Side-chain substitutions in a minibinder against a putative Fis-like DNA-binding protein

A glutamate stands out at the binding site of this putative Fis-like DNA-binding protein from Gammaproteobacteria, a negative charge on a helical face otherwise lined largely with methionine, leucine, valine and proline. An 85-residue minibinder covers this face and a neighbouring helix, chiefly with its own second and third helices. All structures and changes in binding described here come from computation rather than measurement.

The target sequence is: MTKPLAKDPSTCAELGVAAEHTTAPLSDCVSQALADYFEQLEGHPAANLYEMLMTEVEVPLLKATLAHTNGNQSRAAEILGINRGTLRKKLKLYGL

The starting design is: MKEVKKALKKAEKRAKKLIKAGKKVGAGEEVTIIADTMTTTAKRLVKEAEKDPDETKIIKAKAYINLIADIATAIVAFIIKNNPS

The two are predicted to dock like this:
């Protein structure tokens, strides 16, 4: 069995991120990406950042979980830890 | 607009690398979904910036594309790190 690849340089090169970022917790990677984003804005105000970022994360979460359950919304809701009505609302919101 | 389209091209190259890495650990389907979501959003941001381009829209679009590509990369790295093979 392959160990977690926290320090494997070849995996880092394939992902296009620095080696130190692949060993970091997800939260540190997100914080660094946001720091870079605010710098790239060059002083322009950010807008709709919460909605934009949450949509970008939530859409693939929902899609991947549904694919895992072969479209079974009840099982997907159980895996996600949300009630079925909440899942249906989110799917309608994203046109999924 | 040249900068925004360059950011899109970089995001598309990143997506191909992410998908390849996901397939190596048996997570190809999940990673493909993540990468496709990211590139679909990046393409929409380019189209929106093209409608009535100005310097502010170009800077914001480029920054957004880079952000979502970085987030997708972070999520895929997390998936690979926690996927026992």
């Amino acid at each position: 069995m392959t160990k977690p690849l926290a320090k494997d340089p070849s995996t880092c090169a394939e992902l296009g991120v620095a080696a130190e970022h692949t060993t970091a917790p997800l939260s540190d990677c997100v914080s660094q990406a946001l720091a870079d984003y605010f710098e790239q804005l060059e002083g322009h105000p950010a807008a709709n950042l919460y909605e934009m970022l949450m949509t970008e994360v939530e859409v693939p979460l929902l899609k991947a979980t549904l694919a895992h359950t072969n479209g079974n919304q009840s099982r997907a809701a159980e895996i996600l830890g949300i009630n079925r009505g909440t899942l249906r609302k989110k799917l309608k919101l994203y046109g999924l | 607009m040249k900068e925004v389209k360059k950011a899109l091209k970089k995001a598309e190259k990143r997506a191909k690398k992410l998908i390849k890495a996901g397939k190596k650990v048996g997570a190809g389907e999940e990673v493909t979904i993540i990468a496709d979501t990211m590139t679909t959003t990046a393409k929409r941001l380019v189209k929106e910036a093209e409608k009535d381009p100005d310097e502010t829209k170009i800077i914001k679009a480029k920054a957004y594309i880079n952000l979502i590509a970085d987030i997708a990369t972070a999520i895929v790295a997390f998936i690979i790190k926690n996927n026992p093979s």

Each variant is made from, and compared with, the best design so far, called the incumbent. Substitutions always refer to the binder.

(1) Asp70Asn leaves predicted affinity about where it was. In the third helix, Asp70 rests on target Ala33, close to the like charge of target Asp36. The amide removes that repulsion but only grazes either residue, so any electrostatic relief may be offset by looser packing. The starting design remains the incumbent.

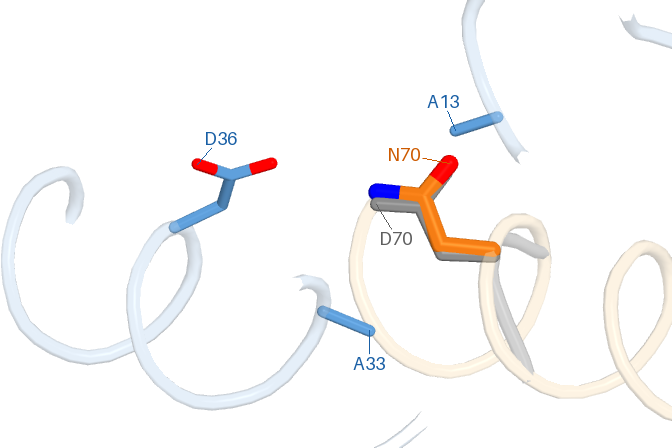
Asp70Asn, with the old side chain in gray, the new one in orange, and target Ala13, Ala33 and Asp36 in blue. Here and below, any dashes link polar atoms that lie close in one sampled model; a bond that most other predictions lack is treated as absent in the text.

(2) With Phe78Ile, predicted affinity falls sharply. Both side chains, late in the third helix, lie against target Leu26, but the smaller, branched isoleucine probably covers it less well than a flat aromatic ring. Binder Ile71 also loses contact with target Leu53. Phenylalanine is retained.

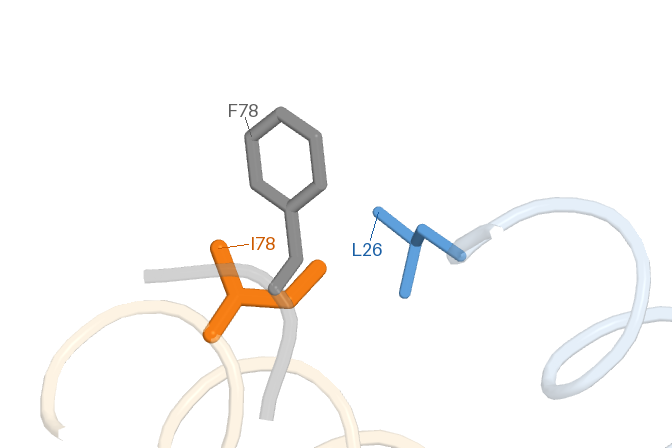
Phe78Ile beside target Leu26.

(3) Ala27Leu and Lys60Gln together come out level with the incumbent in the prediction. Position 27, in the second helix, has no lasting contact with the target before or after. In the third helix, Lys60 only brushes target Leu41, His44 and Pro45, whereas glutamine forms a hydrogen bond to the Pro45 backbone, and binder Glu55 comes to rest on His44. These new contacts bring no evident net benefit, and neither substitution is adopted.

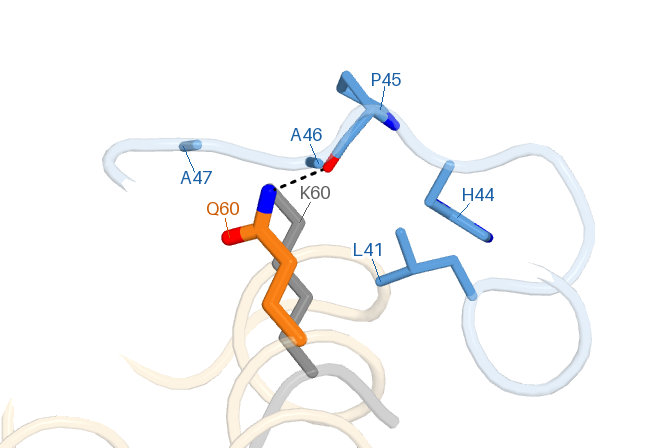
Lys60Gln with target Leu41, His44, Pro45, Ala46 and Ala47.

(4) Thr37Asn makes no appreciable difference to predicted affinity. The threonine, in the second helix, sits against target Val59 and Pro60. Asparagine keeps the proline contact and hydrogen-bonds to the backbone and side chain of Glu56, the target's conspicuous glutamate. Polar bonding seems to be traded evenly for nonpolar packing, and the incumbent stands.

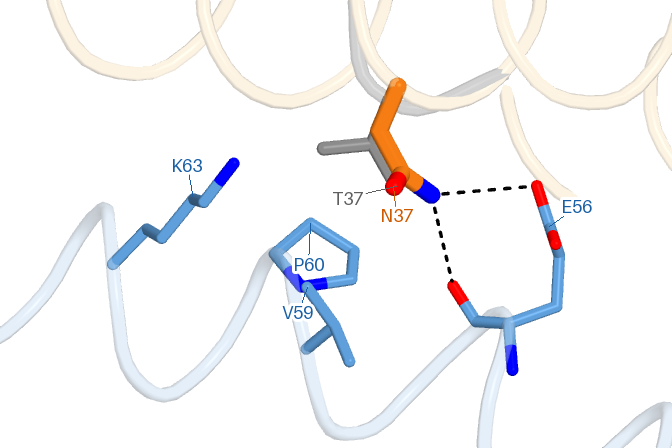
Thr37Asn with target Glu56, Val59, Pro60 and Lys63.

(5) Thr37Arg also ties in the prediction. Arginine keeps the contact with target Val59, gives up Pro60 and forms a salt bridge with Glu56, while binder Glu30 reaches target Ala64. The cost of desolvating and ordering a long, charged side chain may cancel the attraction. Arginine is not carried forward.

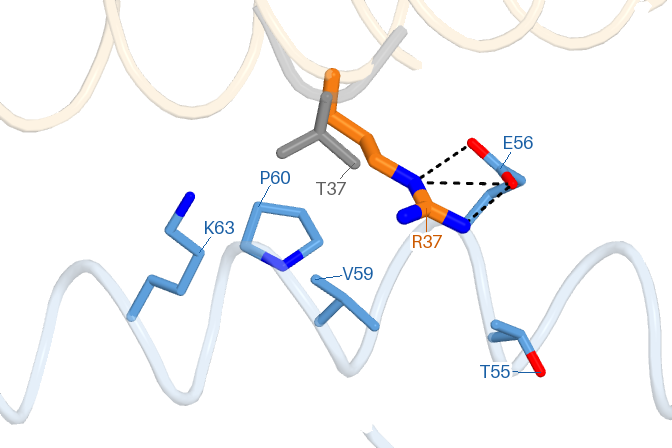
Thr37Arg with target Thr55, Glu56, Val59, Pro60 and Lys63.

(6) When Thr37Asn is combined with Tyr64Phe, predicted affinity rises. Asn37 again bonds to target Glu56. In the third helix, Phe64 preserves the ring's contacts with target Tyr37 and Met52 but lacks the hydroxyl that bonded to the backbone of target Ala47; binder Ile71 also parts from target Leu53. Because Thr37Asn alone is neutral, the gain points to Tyr64Phe, by itself or in concert with the asparagine. Perhaps burying the hydroxyl costs more than its hydrogen bond returns. Both substitutions enter the incumbent.

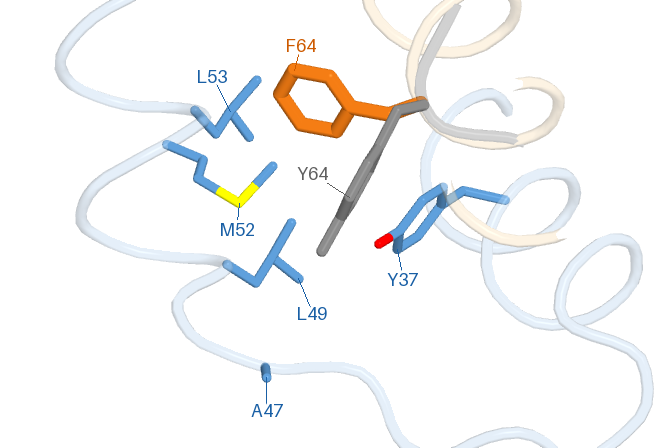
Tyr64Phe among target Tyr37, Ala47, Leu49, Met52 and Leu53.

(7) Predicted affinity holds steady with Leu18Ile. Leucine at this first-helix position makes no persistent target contact, while isoleucine meets target Leu15. Binder Phe64 and Thr73 also gain contacts with target Glu56 and Ala13, respectively. The contacts do not explain why this added packing yields nothing, and the variant is set aside.

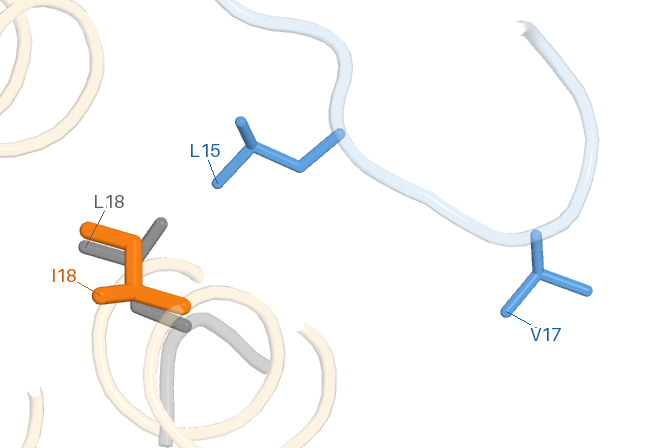
Leu18Ile near target Leu15 and Val17.

(8) Asp70Glu comes out neither ahead nor behind in the prediction. The longer acid loosens the contact with target Ala33, skims target His21 and is no longer close to target Asp36. Taken with variant 1, this suggests that the neighbouring like charges are no great liability. Aspartate stays.

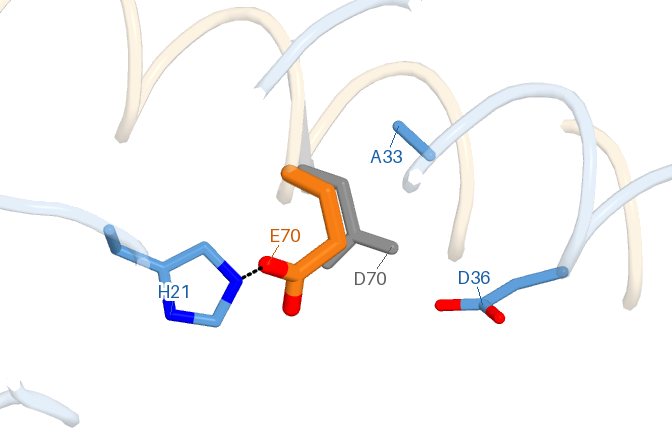
Asp70Glu with target His21, Ala33 and Asp36.

(9) Lys60Phe leaves predicted affinity essentially unchanged. The ring settles on target Met52, replacing lysine's glancing contacts with target Leu41 and Pro45. However, binder Ile59 loses target His44 and binder Ala63 loses target Leu41, so packing appears to be redistributed more than increased. The incumbent is kept.

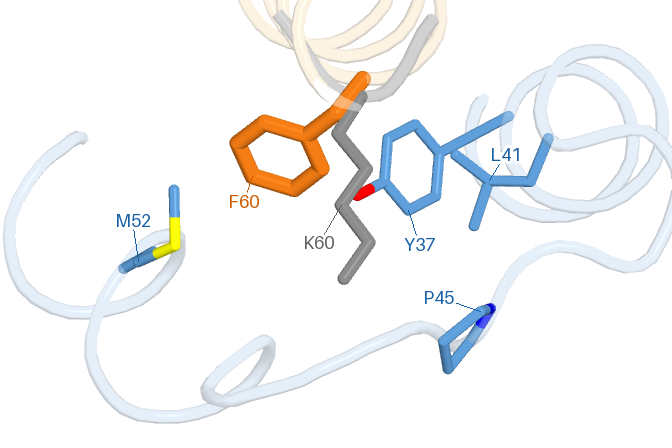
Lys60Phe with target Tyr37, Leu41, Pro45 and Met52.

(10) Lys60Gln, now made alone, comes out ahead in the prediction. In place of the loosely engaged lysine, glutamine hydrogen-bonds to the backbone of Pro45, in a target loop where a carbonyl can be free to accept an amide hydrogen. Binder Glu55 again meets target His44, and binder Lys81 bonds to the backbone of target Thr23. The same Pro45 bond accompanies no gain in variant 3, so either Ala27Leu masks a benefit there or the benefit depends on the substitutions since adopted. Gln60 joins the incumbent.

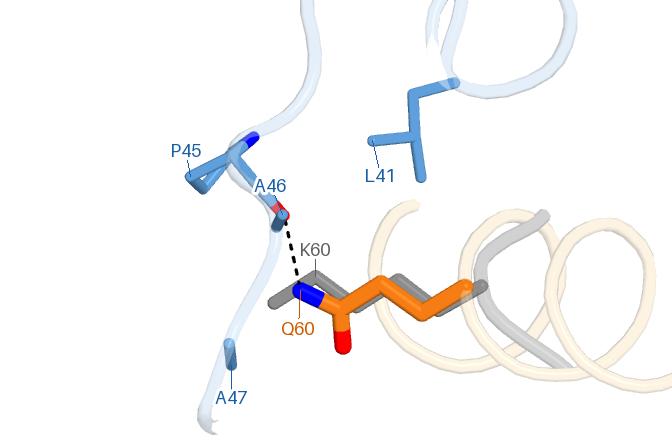
Lys60Gln alongside target Leu41, Pro45, Ala46 and Ala47.

(11) Glu29Lys has little effect on predicted affinity. The glutamate, early in the second helix, only just reaches target Ala67, and lysine finds no stable partner. The position is probably too peripheral for a charge reversal to matter, and the substitution is dropped.

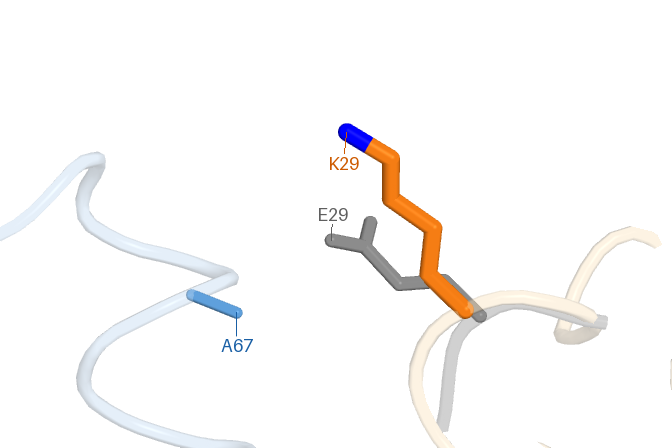
Glu29Lys near target Ala67.

(12) Val31Ala matches the incumbent in the prediction. Neither side chain at this second-helix position engages the target consistently, so shortening it removes no interface packing. Valine remains.

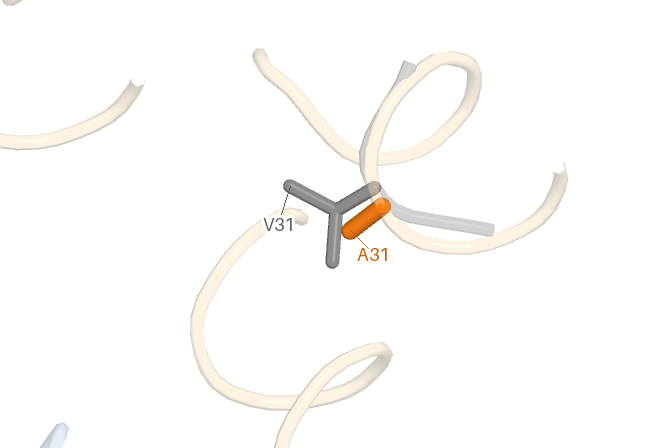
Val31Ala, with no target residue near enough to be drawn.

(13) Predicted affinity falls with Ala63Gln. The alanine, in the third helix, nestles among target Tyr37, Gln40 and Leu41. Glutamine touches the same residues, but binder Asn66 loses both its hydrogen bond and its packing with Gln40. The larger side chain seems to crowd a close fit at its neighbour's expense, and alanine is kept.

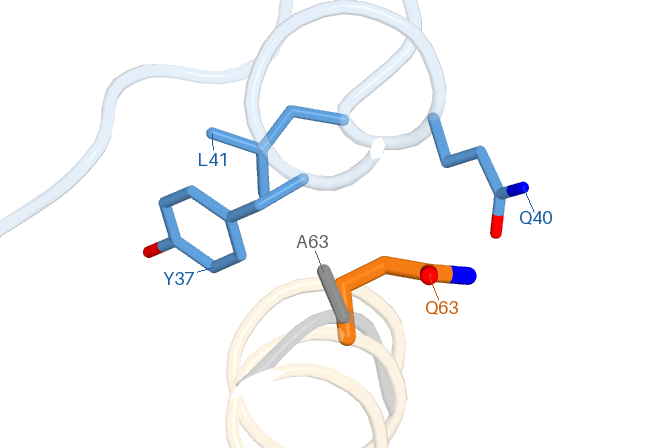
Ala63Gln among target Tyr37, Gln40 and Leu41.

(14) Glu3Lys produces no clear shift in predicted affinity. Near the start of the first helix, neither residue holds a contact with the target. The bond from binder Lys81 to target Thr23 disappears without evident penalty, which suggests that it contributes little. The incumbent is unchanged.

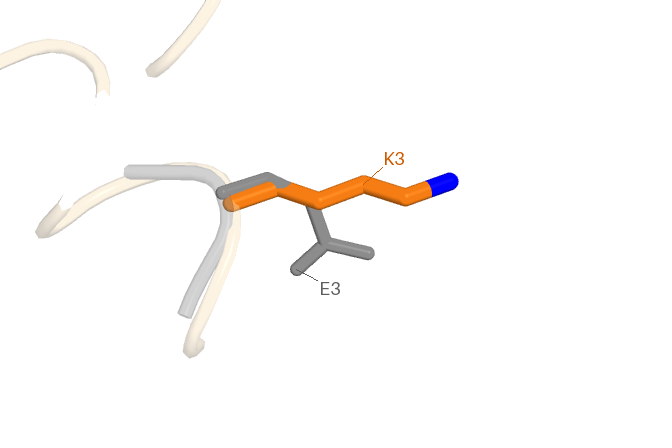
Glu3Lys, with no target residue within drawing distance.

(15) Glu29Asp finishes even with the incumbent in the prediction. The shorter acid loses the faint contact with target Ala67, and the bond from binder Lys81 to target Thr23 again lapses. Length appears to matter as little here as charge, and glutamate stays.

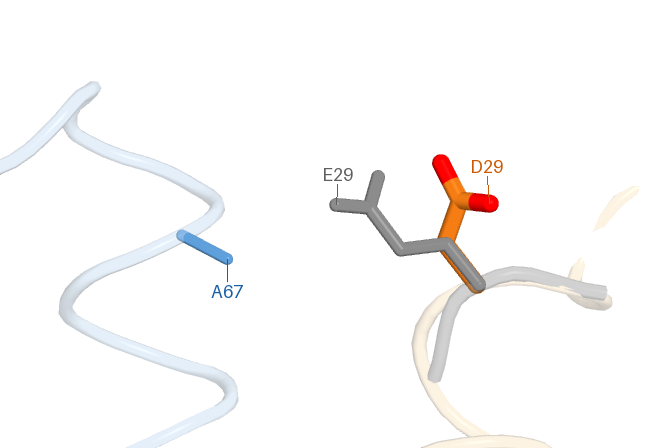
Glu29Asp near target Ala67.

(16) With Ile34Val, predicted affinity is about the same. In the incumbent, this second-helix isoleucine only grazes target Pro60, and valine does likewise, so the extra carbon probably buries little surface. The substitution is not taken up.

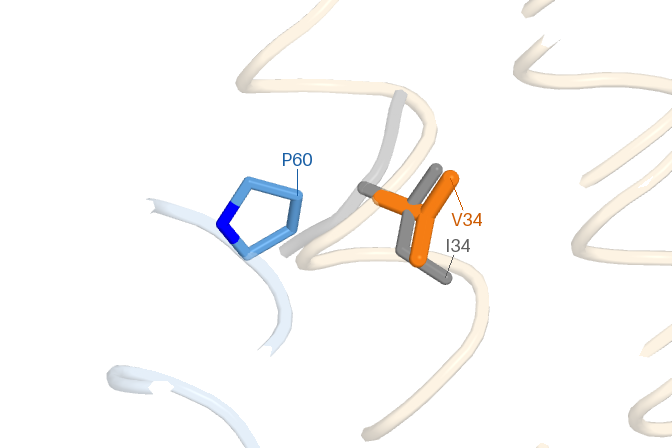
Ile34Val beside target Pro60.

(17) Leu67Tyr comes out far behind in the prediction. From the middle of the third helix, leucine fits against target Ala33, Leu34 and Tyr37. Tyrosine keeps these contacts and adds target Leu53, while binder Lys81 loses its bond to target Thr23. A bulky ring with a polar tip is probably hard to accommodate in this hydrophobic recess, even though it reaches further. Leucine is retained.

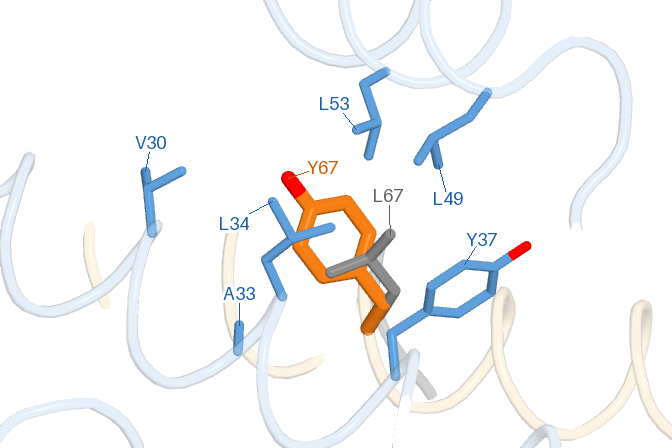
Leu67Tyr amid target Val30, Ala33, Leu34, Tyr37, Leu49 and Leu53.

(18) With Ile68Ser, predicted affinity rises. The third-helix isoleucine presses a hydrocarbon side chain against target Glu56, whereas serine stays in contact and forms a hydrogen bond to it. A partly covered carboxylate is plausibly better served by a hydroxyl, which can stand in for displaced water. Binder Phe64 also gains contact with Glu56, and the bond from binder Lys81 to target Thr23 is lost. This variant becomes the incumbent.

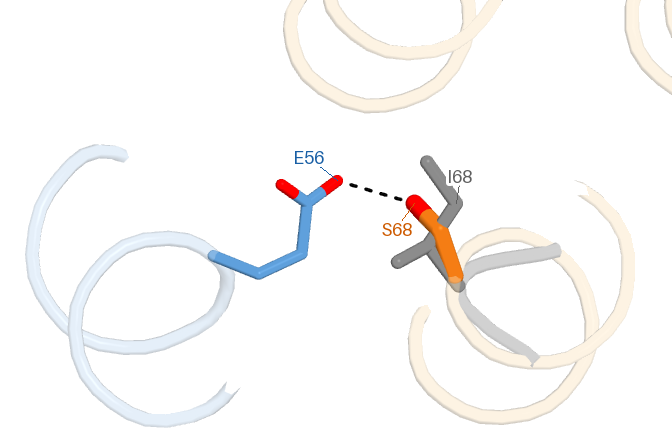
Ile68Ser beside target Glu56.

(19) Ile33Leu and Glu55Tyr together come out behind in the prediction. In the second helix, Ile33 spans target Pro60, Lys63 and Ala64, and leucine gives up the proline. In the third, Tyr55 lies against target His44, as the glutamate does. The lost proline contact is a possible cause, but the effects of the substitutions cannot be separated. Neither is kept.

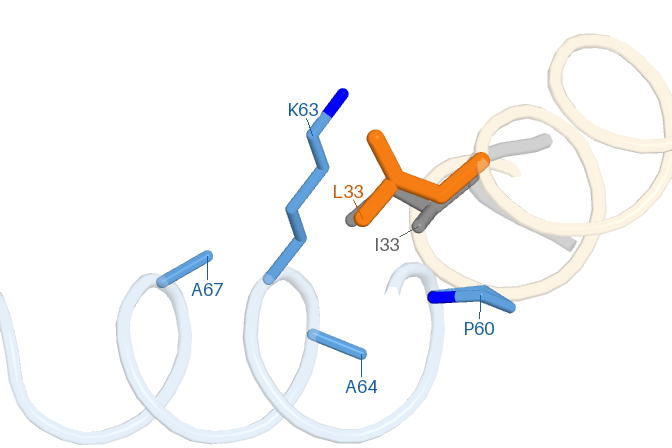
Ile33Leu with target Pro60, Lys63, Ala64 and Ala67.

The best design overall is variant 18, which carries Thr37Asn, Lys60Gln, Tyr64Phe and Ile68Ser. It comes out far ahead of the starting design in the prediction, and its interface is modelled with confidence.

Its sequence is: MKEVKKALKKAEKRAKKLIKAGKKVGAGEEVTIIADNMTTTAKRLVKEAEKDPDETKIIQAKAFINLSADIATAIVAFIIKNNPS

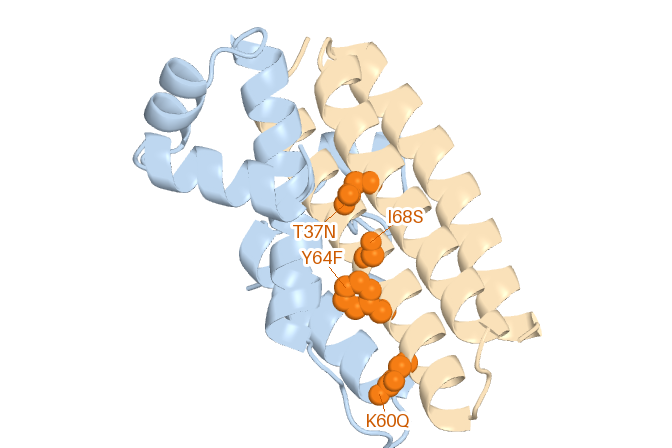
The whole final complex, with the target in pale blue, the binder in pale orange and the side chains that differ from the start as orange spheres.

Against this target, the predictions favor a binder whose third helix presents a closely fitted nonpolar face: a small alanine at 63 against target Tyr37, Gln40 and Leu41, a ring without a hydroxyl at 64 against target Tyr37 and Met52, leucine at 67 beside target Ala33 and Leu34, and phenylalanine at 78 over target Leu26. Binder Ile71 and Ala74 continue this face and Ile33 covers target Pro60, although none is tested on its own.

Where the target is polar, the predictions favor neutral hydrogen-bond donors. Binder Ser68 and Thr41 bond to target Glu56 and binder Asn37 to its backbone, whereas a salt bridge from position 37 offers no computed advantage. Binder Gln60 engages the backbone of target Pro45, and binder Asn66 pairs with target Gln40. The substitutions tried at binder positions 3, 18, 29, 31, 34 and 70 make little difference. What the predictions disfavor is added polar bulk at 63 or 67, isoleucine in place of the ring at 78, and a hydrophobic side chain at 68, where the target's glutamate can take a hydrogen bond instead.